A binder for this site on the archaeal kinase binding protein CGI-121 faces a mixed chemical problem. Isoleucine and phenylalanine side chains lie among lysines, acidic residues and stretches of loop backbone. Covering the greasy parts displaces water from the polar groups beside them, which then need new partners.

Target sequence: MIILFLKCRKPINKEIVERYKKIQVIDSRNLLCEEHLRYAIEQAKKAFERNQNISKDFFIEVVVRASAQNQIKKAFEIFGLRNSYEVAVFGEEIPKELIKEHGCEEMKITPDEERLRRVKKVFNVTDKEIATRKLSEKEALLGIIRERMALAFAE

The starting binder is a nanobody of 121 residues: EVQLVESGGGLVQPGGSLRLSCAASGRTDSFDAMGWFRQAPGKGRELVASIYIYFPGTYYPDSVEGRFTISRDNAKRMVYLQMNSLRAEDTAVYYCAALKYRRGGVEVDYWGQGTQVTVSS

The predicted pose of the binder on its target:
């Protein structure tokens, strides 16, 4: 599985995704870190193995799991492409034409103060919850998100 | 080709109830979900309920959560919207829709013609 984070000069919109059969492209602004996405990929694999998936498409299921939602529409409200300059690509190939056409360069997801604030808001995580973990803010937030991903389908 | 036909709209008092029906005909095995949208005068269409065809699950926005219930009858190829505790702001044309989930998001492949719901004293 290839995982690539890109910052682009030209915005990417959802129409582009259907040009590529072997990858998914998401808006990465609400993604905490690479481990957030890697865990979502693992949860989607387990869902298919256990017949707990809510989508026929593995790449859609990863988006669902990354969002900690149990509804596809809500998942795409969080991670769907929307005039996006920062994206994550995952799948079986590198989308060279997309990278060239949009002037993209590889980046790393950095959990700076702005991203941490945004992710806490999107996942509805309070500072009180974070404080109880006795960990760095990033590590605590990642753990809470992983737990919510696992619990979203326990009901 | 798919056809979606809504029925059950009408005039109702605030606090009242209506049940909308959507009959689907044609090739319906390619859709991922069925949904109900509404369009108030001067506004865009908004999704108010959807139900997955092949997996358990429903969706409702906050504005109708707890008041609207979507259901389906596969044998009859019917989708229903039970609307309870109706309010004036629920007044709109309601559309049945066939939904497809793509890697770019949720899309509507087919629309019904719409049925008017009016909530007024």
């Amino acid at each position: 599985m290839i995982i690539l984070f890109l910052k682009c000069r030209k915005p990417i919109n959802k129409e582009i995704v259907e040009r590529y059969k072997k990858i998914q492209v998401i808006d990465s602004r609400n993604l905490l870190c690479e481990e957030h996405l890697r865990y979502a990929i693992e949860q989607a694999k387990k869902a298919f193995e256990r017949n707990q998936n809510i989508s026929k498409d593995f790449f859609i299921e990863v988006v669902v799991r990354a969002s900690a939602q149990n509804q596809i529409k809500k998942a795409f409200e969080i991670f769907g492409l929307r005039n996006s300059y920062e994206v994550a690509v995952f799948g079986e190939e590198i989308p060279k034409e997309l990278i060239k056409e949009h002037g993209c360069e590889e980046m790393k997801i950095t959990p700076d103060e702005e991203r941490l604030r945004r992710v806490k808001k999107v996942f509805n995580v309070t500072d009180k919850e974070i404080a109880t973990r006795k960990l760095s803010e990033k590590e605590a937030l990642l753990g809470i998100i992983r737990e919510r991903m696992a619990l979203a389908f326990a009901e | 080709e798919v056809q979606l036909v809504e029925s059950g709209g009408g005039l109702v008092q605030p606090g009242g109830s209506l049940r909308l029906s959507c009959a689907a005909s044609g090739r319906t095995d390619s859709f991922d979900a069925m949904g109900w949208f509404r369009q108030a005068p001067g506004k865009g269409r908004e999704l108010v309920a959807s139900i997955y065809i092949y997996f358990p699950g429903t969706y409702y926005p906050d504005s109708v959560e707890g008041r609207f219930t979507i259901s389906r009858d596969n044998a009859k190829r019917m989708v229903y919207l039970q609307m309870n505790s109706l309010r004036a702001e629920d007044t709109a044309v309601y559309y049945c829709a066939a939904l497809k989930y793509r890697r770019g998001g949720v899309e509507v492949d087919y629309w019904g013609q719409g049925t008017q719901v009016t909530v007024s004293s």

Both chains are numbered sequentially, without an antibody numbering scheme. The structures and the effect of each sequence change are inferred by computation, not measured. Each trial makes one or more replacements in the incumbent, the best design so far.

## Trial 1: R103S, G104A, G105F

All three replacements fall in CDR3. Arg103 forms a salt bridge with target Glu18, hydrogen-bonds to the backbone of target Val17, Tyr20 and Ile23, and lies against target Val17, Gln24, Asp57 and Phe59. The Gly104 backbone also bonds to Glu18, while Gly105 only grazes target Phe76. Against the incumbent, the variant loses heavily on predicted affinity. No reliable binding arrangement emerges. Losing the arginine's network is a plausible cause, but either glycine could also matter.

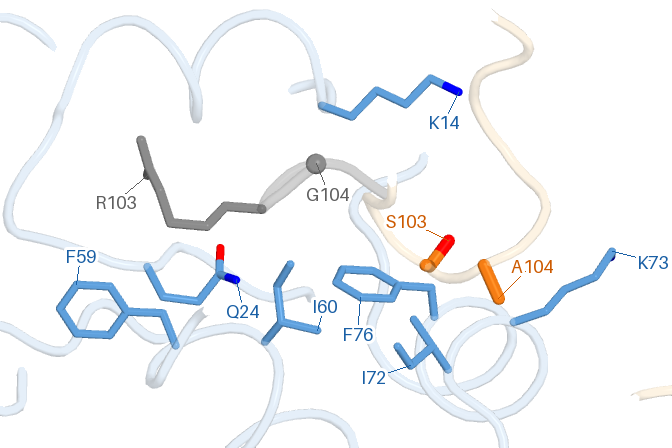
R103S and G104A laid onto the earlier pose, with old side chains gray, new ones orange and target residues, including Gln24, Phe59 and Phe76, blue. The close-ups each come from a single predicted structure, whose polar contacts are dashed; a bond that most other predictions lack is treated as absent in the text.

## Trial 2: G105N

This replacement changes only Gly105, the CDR3 residue that brushes target Phe76. The resulting nanobody is predicted to be a far looser binder than the incumbent. It cannot be placed on the target with confidence. Since there is little contact to lose, the loop probably needs either glycine's backbone freedom or its small size.

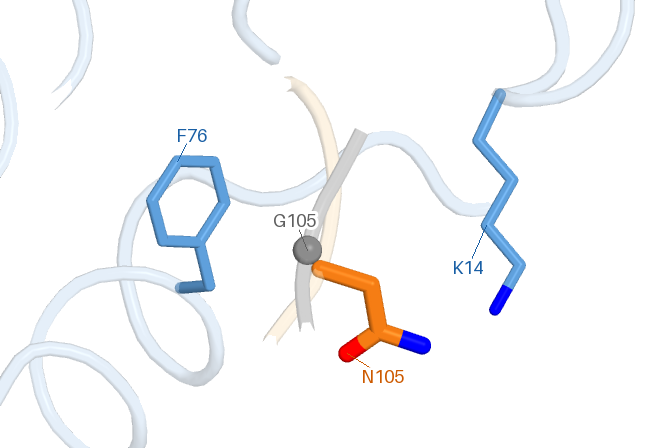
G105N, shown with target Lys14 and Phe76.

## Trial 3: F55Y, R102Y, R103L

Phe55 in CDR2 lies along the target loop from Asn53 to Lys56. In CDR3, Arg102 leans on target Glu18 and Arg103 pairs with its charge. Introduced together, the replacements severely compromise predicted affinity. The new contacts are uncertain. Leucine can make none of the side-chain hydrogen bonds of Arg103, which may explain the loss, though the two tyrosines cannot be judged separately.

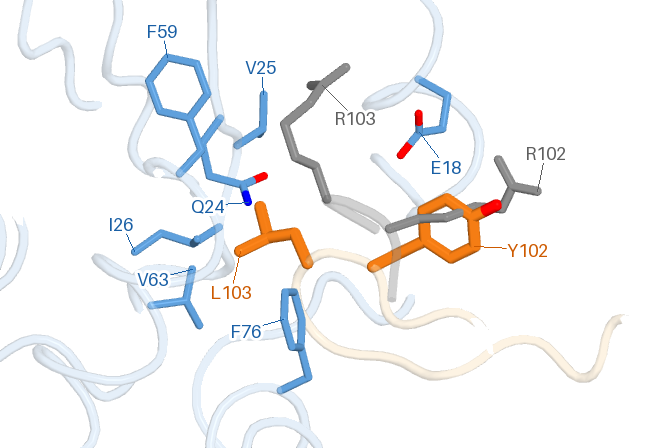
R103L and R102Y laid onto the earlier pose, with target residues including Glu18, Gln24 and Phe59.

## Trial 4: R103E, G105L, V106I

In CDR3, Arg103 pairs with target Glu18, Gly105 skims target Phe76, and Val106 rests against target Lys73. Swapped into the incumbent, these replacements greatly impair modelled binding. No dependable complex is found. Glutamate would bring negative charge toward target Glu18 and Asp57, and leucine removes a glycine that already appears sensitive, so either could be enough.

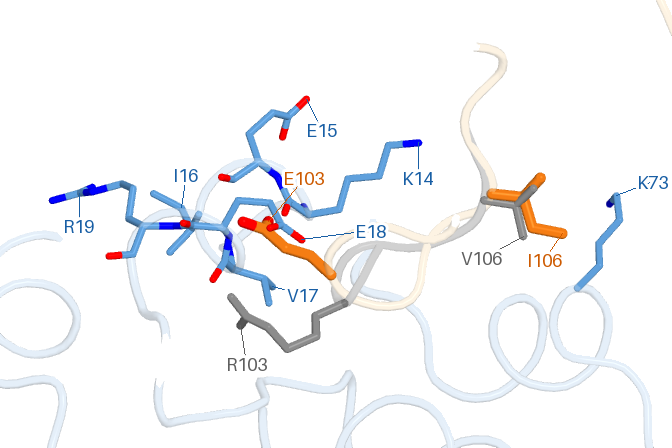
R103E and V106I superimposed on the earlier pose, with target Lys14 through Arg19 and Lys73.

## Trial 5: Y52N, F55I, R103E

Tyr52 in CDR2 contacts target Ile54 and Ile72 and hydrogen-bonds to the latter's backbone. Binder Phe55 covers the loop around target Ile54, and Arg103 ties CDR3 to target Glu18. The variant loses to the incumbent on predicted affinity by a wide margin. Its position is unresolved, perhaps because removing two aromatic rings and reversing a charge disturbs both loops at once.

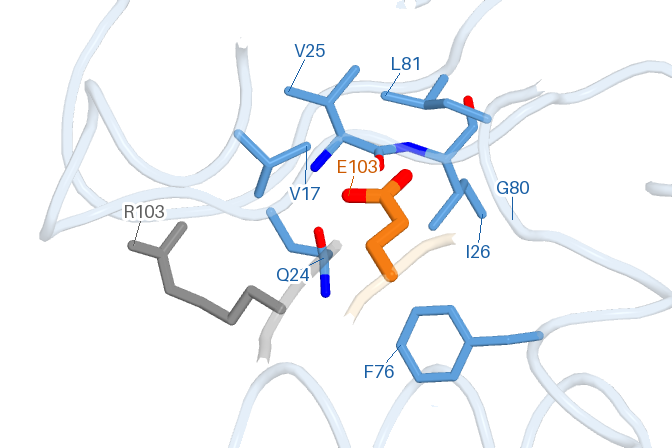
R103E laid onto the earlier pose, with target residues including Val17, Gln24 and Phe76.

## Trial 6: Y54P, R102P, R103V

Tyr54 in CDR2 lies against target Lys56, and both CDR3 arginines touch target Glu18. With all three replaced, the nanobody is expected to be a much looser binder than the incumbent. It settles into no convincing pose. The prolines may distort their loops, and valine lacks the reach and polarity of Arg103, but these effects cannot be separated.

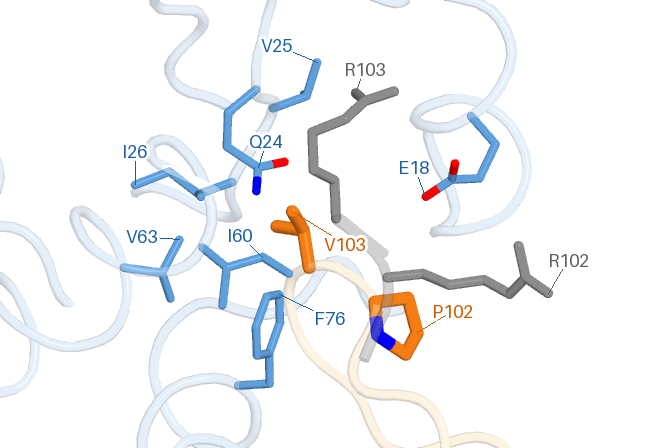
R103V and R102P overlaid on the earlier pose, with target residues including Glu18, Gln24 and Ile60.

## Trial 7: K100P

Lys100 sits early in CDR3 and has no lasting contact with the target. Introduced into the binder, K100P gives a predicted affinity that is badly compromised. There is no trustworthy pose, and lost contacts do not explain the result. Proline restricts the backbone and removes an amide hydrogen, so it may misdirect the loop that follows.

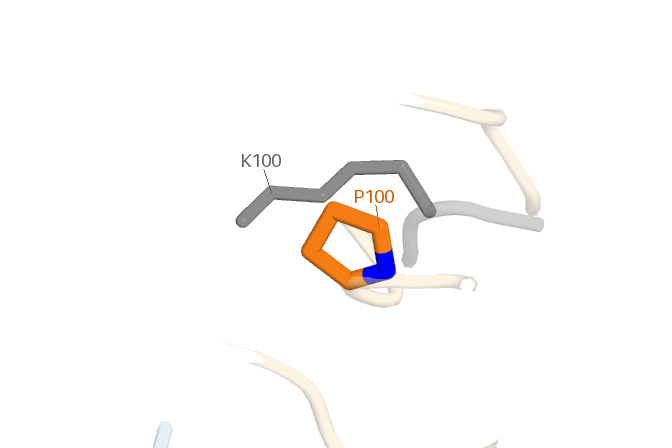
K100P, with no target residue close enough to draw.

## Trial 8: F31I, R102Y, V106P

Phe31 in CDR1 makes no consistent target contact. In CDR3, Arg102 rests on target Glu18 and Val106 on target Lys73. Swapped into the incumbent, the replacements boost predicted binding, and all three are carried forward.

Binder Ile31 stays out of contact, Tyr102 still lies against target Glu18, and Pro106 now meets target Phe76. Binder Glu107 gains a salt bridge with target Lys14, while Gly104 loses its backbone bond to Glu18. Proline may steady the loop while offering a nonpolar ring to the phenylalanine, but no single replacement can take the credit.

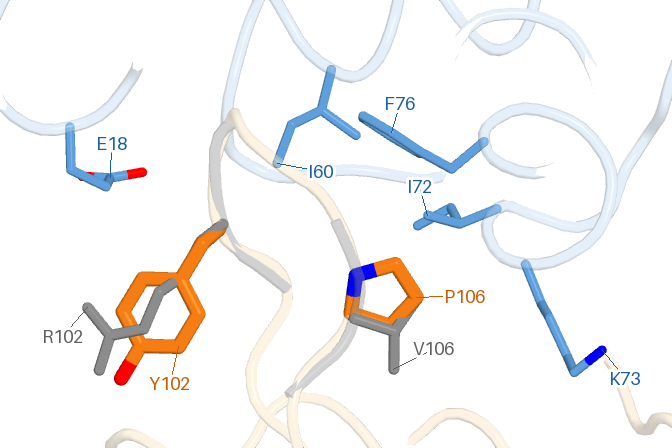
R102Y and V106P, with target Glu18, Ile60, Ile72, Lys73 and Phe76.

## Trial 9: Y101F

Tyr101 in CDR3 sits against target Ile72, and the replacement removes only its hydroxyl. Against the incumbent, the Y101F variant wins on predicted affinity and takes its place. Phe101 keeps the contact with Ile72, which binder Pro106 now reaches too. A plain ring probably suits this hydrophobic spot because there is no hydroxyl to strip of water.

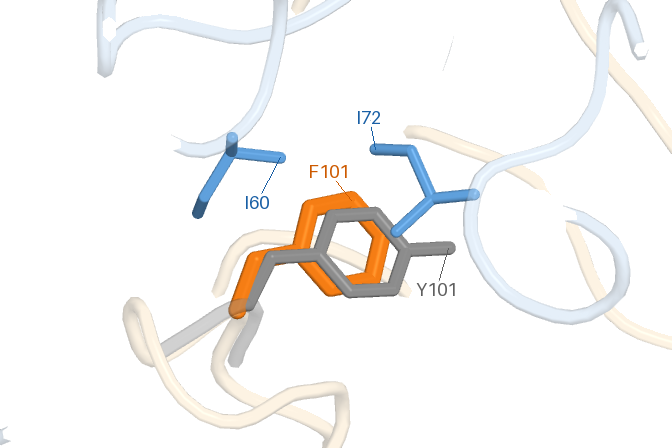
Y101F beside target Ile60 and Ile72.

## Trial 10: Y54R, Y59F, Y102R

In CDR2, Tyr54 touches target Lys56, and Tyr59 spans target Gln71, Lys73 and Lys74. In CDR3, Tyr102 rests on target Glu18. The resulting nanobody is modelled as a far looser binder than the incumbent.

Arg54 puts positive charge close to target Lys56, and the incumbent's salt bridge between that lysine and binder Asp32 disappears. Binder Phe59 retains only target Lys74, while Arg102 still touches Glu18. Among other shifts, binder Tyr52 trades its packing against target Ile72 for Gln71. Charge repulsion is a likely contributor, though it is not tested alone.

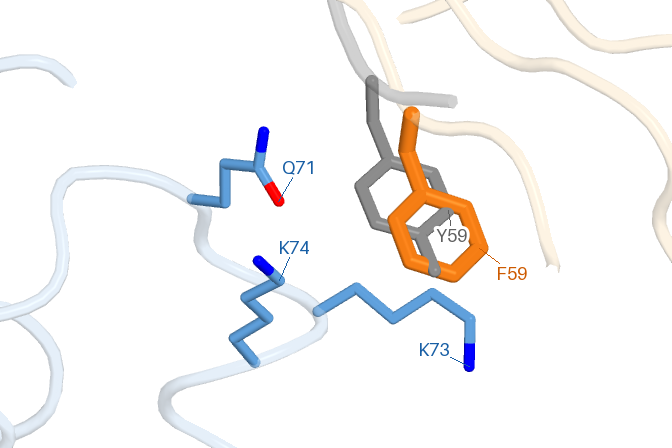
Y59F, with target Gln71, Lys73 and Lys74.

## Trial 11: Y54W, T58S, G105D

In CDR2, Tyr54 leans on target Lys56 and the Thr58 backbone hydrogen-bonds to target Gln71. Gly105 in CDR3 just reaches target Phe76. Introduced together, the replacements leave predicted affinity sharply compromised. The complex is too uncertain to show new contacts. As with G105N, a side chain in place of the glycine may be responsible, although the CDR2 changes could add to the loss.

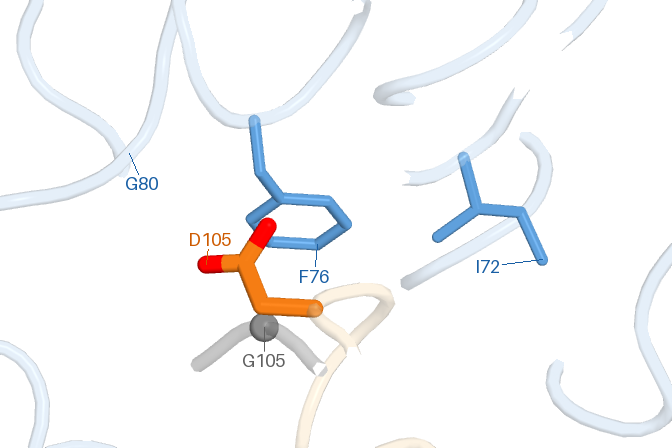
G105D laid onto the earlier pose, with target Ile72, Phe76 and Gly80.

## Trial 12: D32Y

Asp32 in CDR1 forms a salt bridge with target Lys56. Swapped into the incumbent, D32Y strongly impairs predicted binding. The nanobody adopts a different pose, with Tyr32 against target Glu147. This suggests that the charge pair helps hold the earlier orientation, or that a bulky ring does not fit within it.

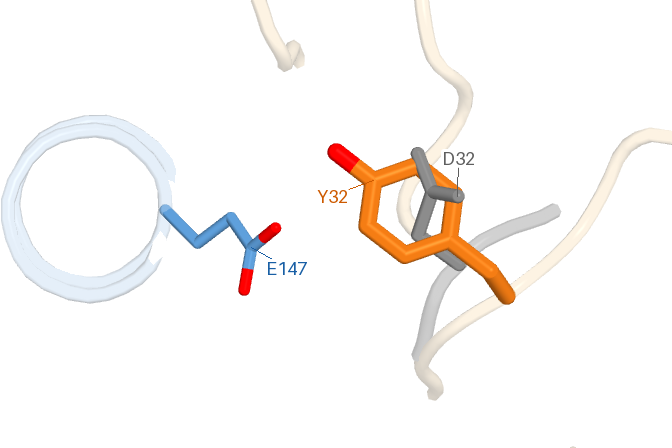
D32Y beside target Glu147, with the old binder laid onto the new pose.

## Trial 13: Y54I, F55L, Y102Q

Binder Tyr54 and Phe55 together cover the target loop from Asn53 to Lys56, and binder Tyr102 meets target Glu18. Against the incumbent, the variant loses by a large margin on computed affinity.

Binder Ile54 finds no stable contact, Leu55 reaches only the target's Ile54, and Gln102 stays on Glu18. Binder Tyr59 gains a hydrogen bond to target Glu77, but Glu107 loses its salt bridge to target Lys14. The smaller aliphatic side chains seem to cover the target loop less well than flat rings, though Y102Q may share the blame.

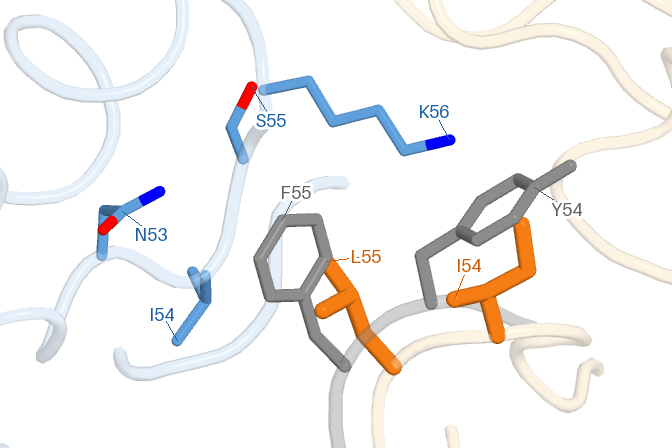
F55L and Y54I, with target Asn53, Ile54, Ser55 and Lys56.

## Trial 14: F55L, R103S, P106T

Binder Phe55 lines the loop around target Ile54, Arg103 engages target Glu18 and nearby backbone, and Pro106 nestles against target Ile72 and Phe76. The result is predicted to be a much looser binder than the incumbent. No clear docking arrangement appears. Three separate contact patches change at once, and each could contribute.

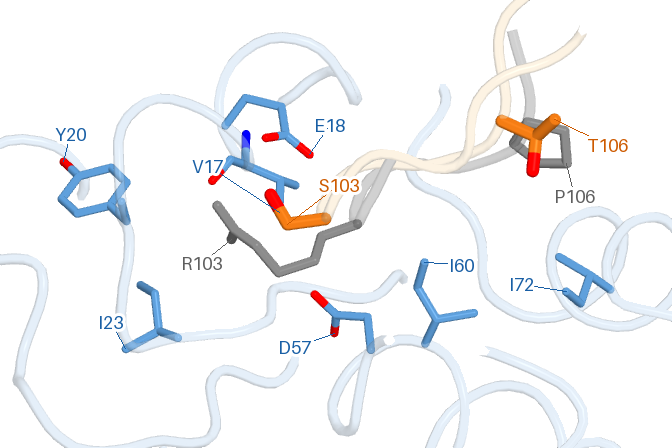
R103S and P106T superimposed on the earlier pose, with target residues including Glu18, Tyr20, Asp57 and Ile72.

## Trial 15: T58H

Thr58 in CDR2 hydrogen-bonds to target Gln71 through its backbone. Introduced into the binder, T58H gives a predicted affinity that is roughly conserved, and the incumbent keeps threonine. His58 makes the same bond, presumably because a main-chain contact depends little on which of these side chains is attached.

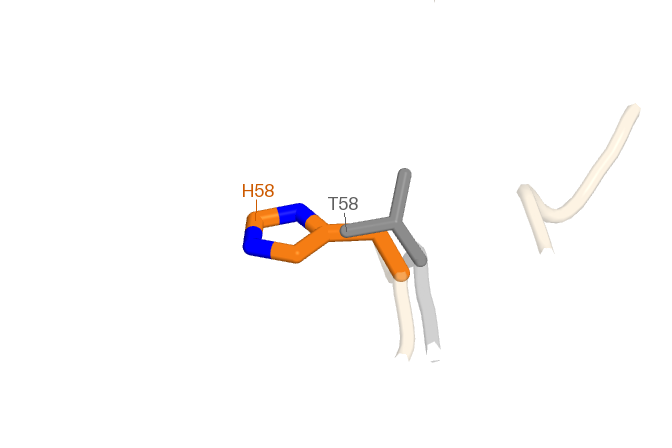
T58H, with no target residue near enough to be drawn.

## Trial 16: R103Y

Here Arg103 alone is replaced. It pairs with target Glu18 and bonds to the backbone of target Val17, Tyr20 and Ile23. Swapped into the incumbent, R103Y greatly impairs modelled binding. The variant has no well-defined place on the target. Like serine, leucine, glutamate and valine before it, tyrosine lacks a positive charge and multiple hydrogen-bond donors, so bulk alone appears insufficient.

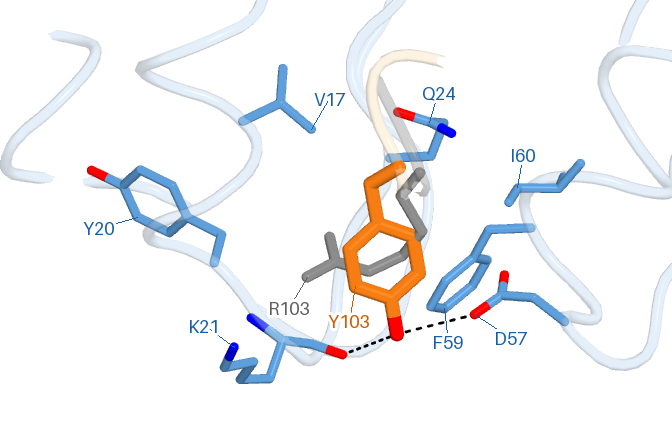
R103Y, with target residues including Val17, Tyr20, Gln24, Asp57 and Phe59.

## Trial 17: E107D

Glu107 in CDR3 forms a salt bridge with target Lys14. With aspartate there, the nanobody is expected to be about as tight a binder as the incumbent, which stays unchanged. The shorter Asp107 only just reaches the lysine. The bridge therefore seems to add little, as is common for charge pairs that compete with water.

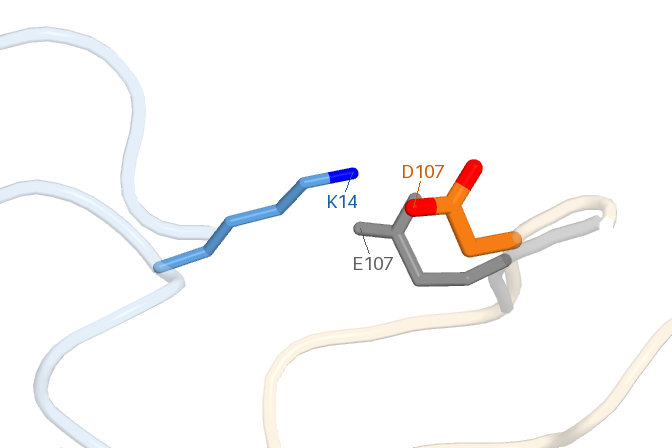
E107D beside target Lys14.

## Trial 18: G105K

Gly105 in CDR3 makes only glancing contact with target Phe76. Against the incumbent, the G105K variant loses heavily on predicted affinity. No credible pose is obtained. Neutral, acidic and basic side chains here have all accompanied large losses, with asparagine and lysine tested alone, which points to loop geometry or crowding more than charge.

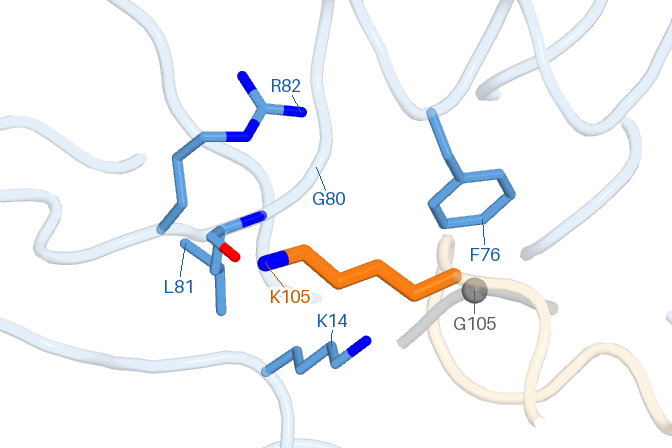
G105K laid onto the earlier pose, with target Lys14, Phe76, Gly80, Leu81 and Arg82.

## The final design

The best design is the one from trial 9, carrying F31I, Y101F, R102Y and V106P. Its predicted binding is far better than that of the starting nanobody, although confidence in the modelled interface is only moderate.

Final sequence: EVQLVESGGGLVQPGGSLRLSCAASGRTDSIDAMGWFRQAPGKGRELVASIYIYFPGTYYPDSVEGRFTISRDNAKRMVYLQMNSLRAEDTAVYYCAALKFYRGGPEVDYWGQGTQVTVSS

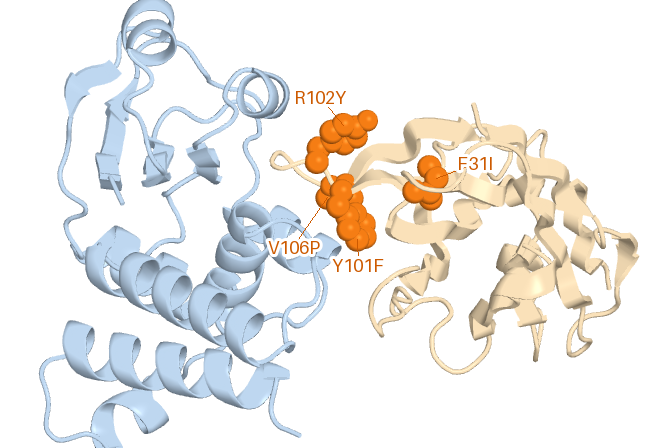
The whole final complex, with the target pale blue, the binder pale orange and the side chains that differ from the start as orange spheres.

## What this target wants

In CDR3, the predictions favor arginine at 103, where one side chain pairs with target Glu18 and bonds to several backbone groups. They also favor nonpolar rings against target Ile72 and Phe76. Phenylalanine at 101 helps on its own, whereas Pro106 is supported only together with Tyr102 and the CDR1 residue Ile31.

In CDR2, the favored design presents aromatic side chains at 52, 54, 55 and 59 to the target stretches Asn53 to Lys56 and Gln71 to Lys74, although the evidence comes from combined replacements. Binder Asp32 supplies an acidic partner for target Lys56, and framework Leu47, which is never varied, rests on target Lys73. There is some latitude at binder positions 58, which accepts histidine, and 107, which accepts aspartate.

The predictions argue against replacing the binder's Arg103, adding a side chain at Gly105, or putting proline at 100 or tyrosine at 32. More tentatively, they disfavor positive charge beside target Lys56 and the exchange of CDR2 rings for smaller side chains.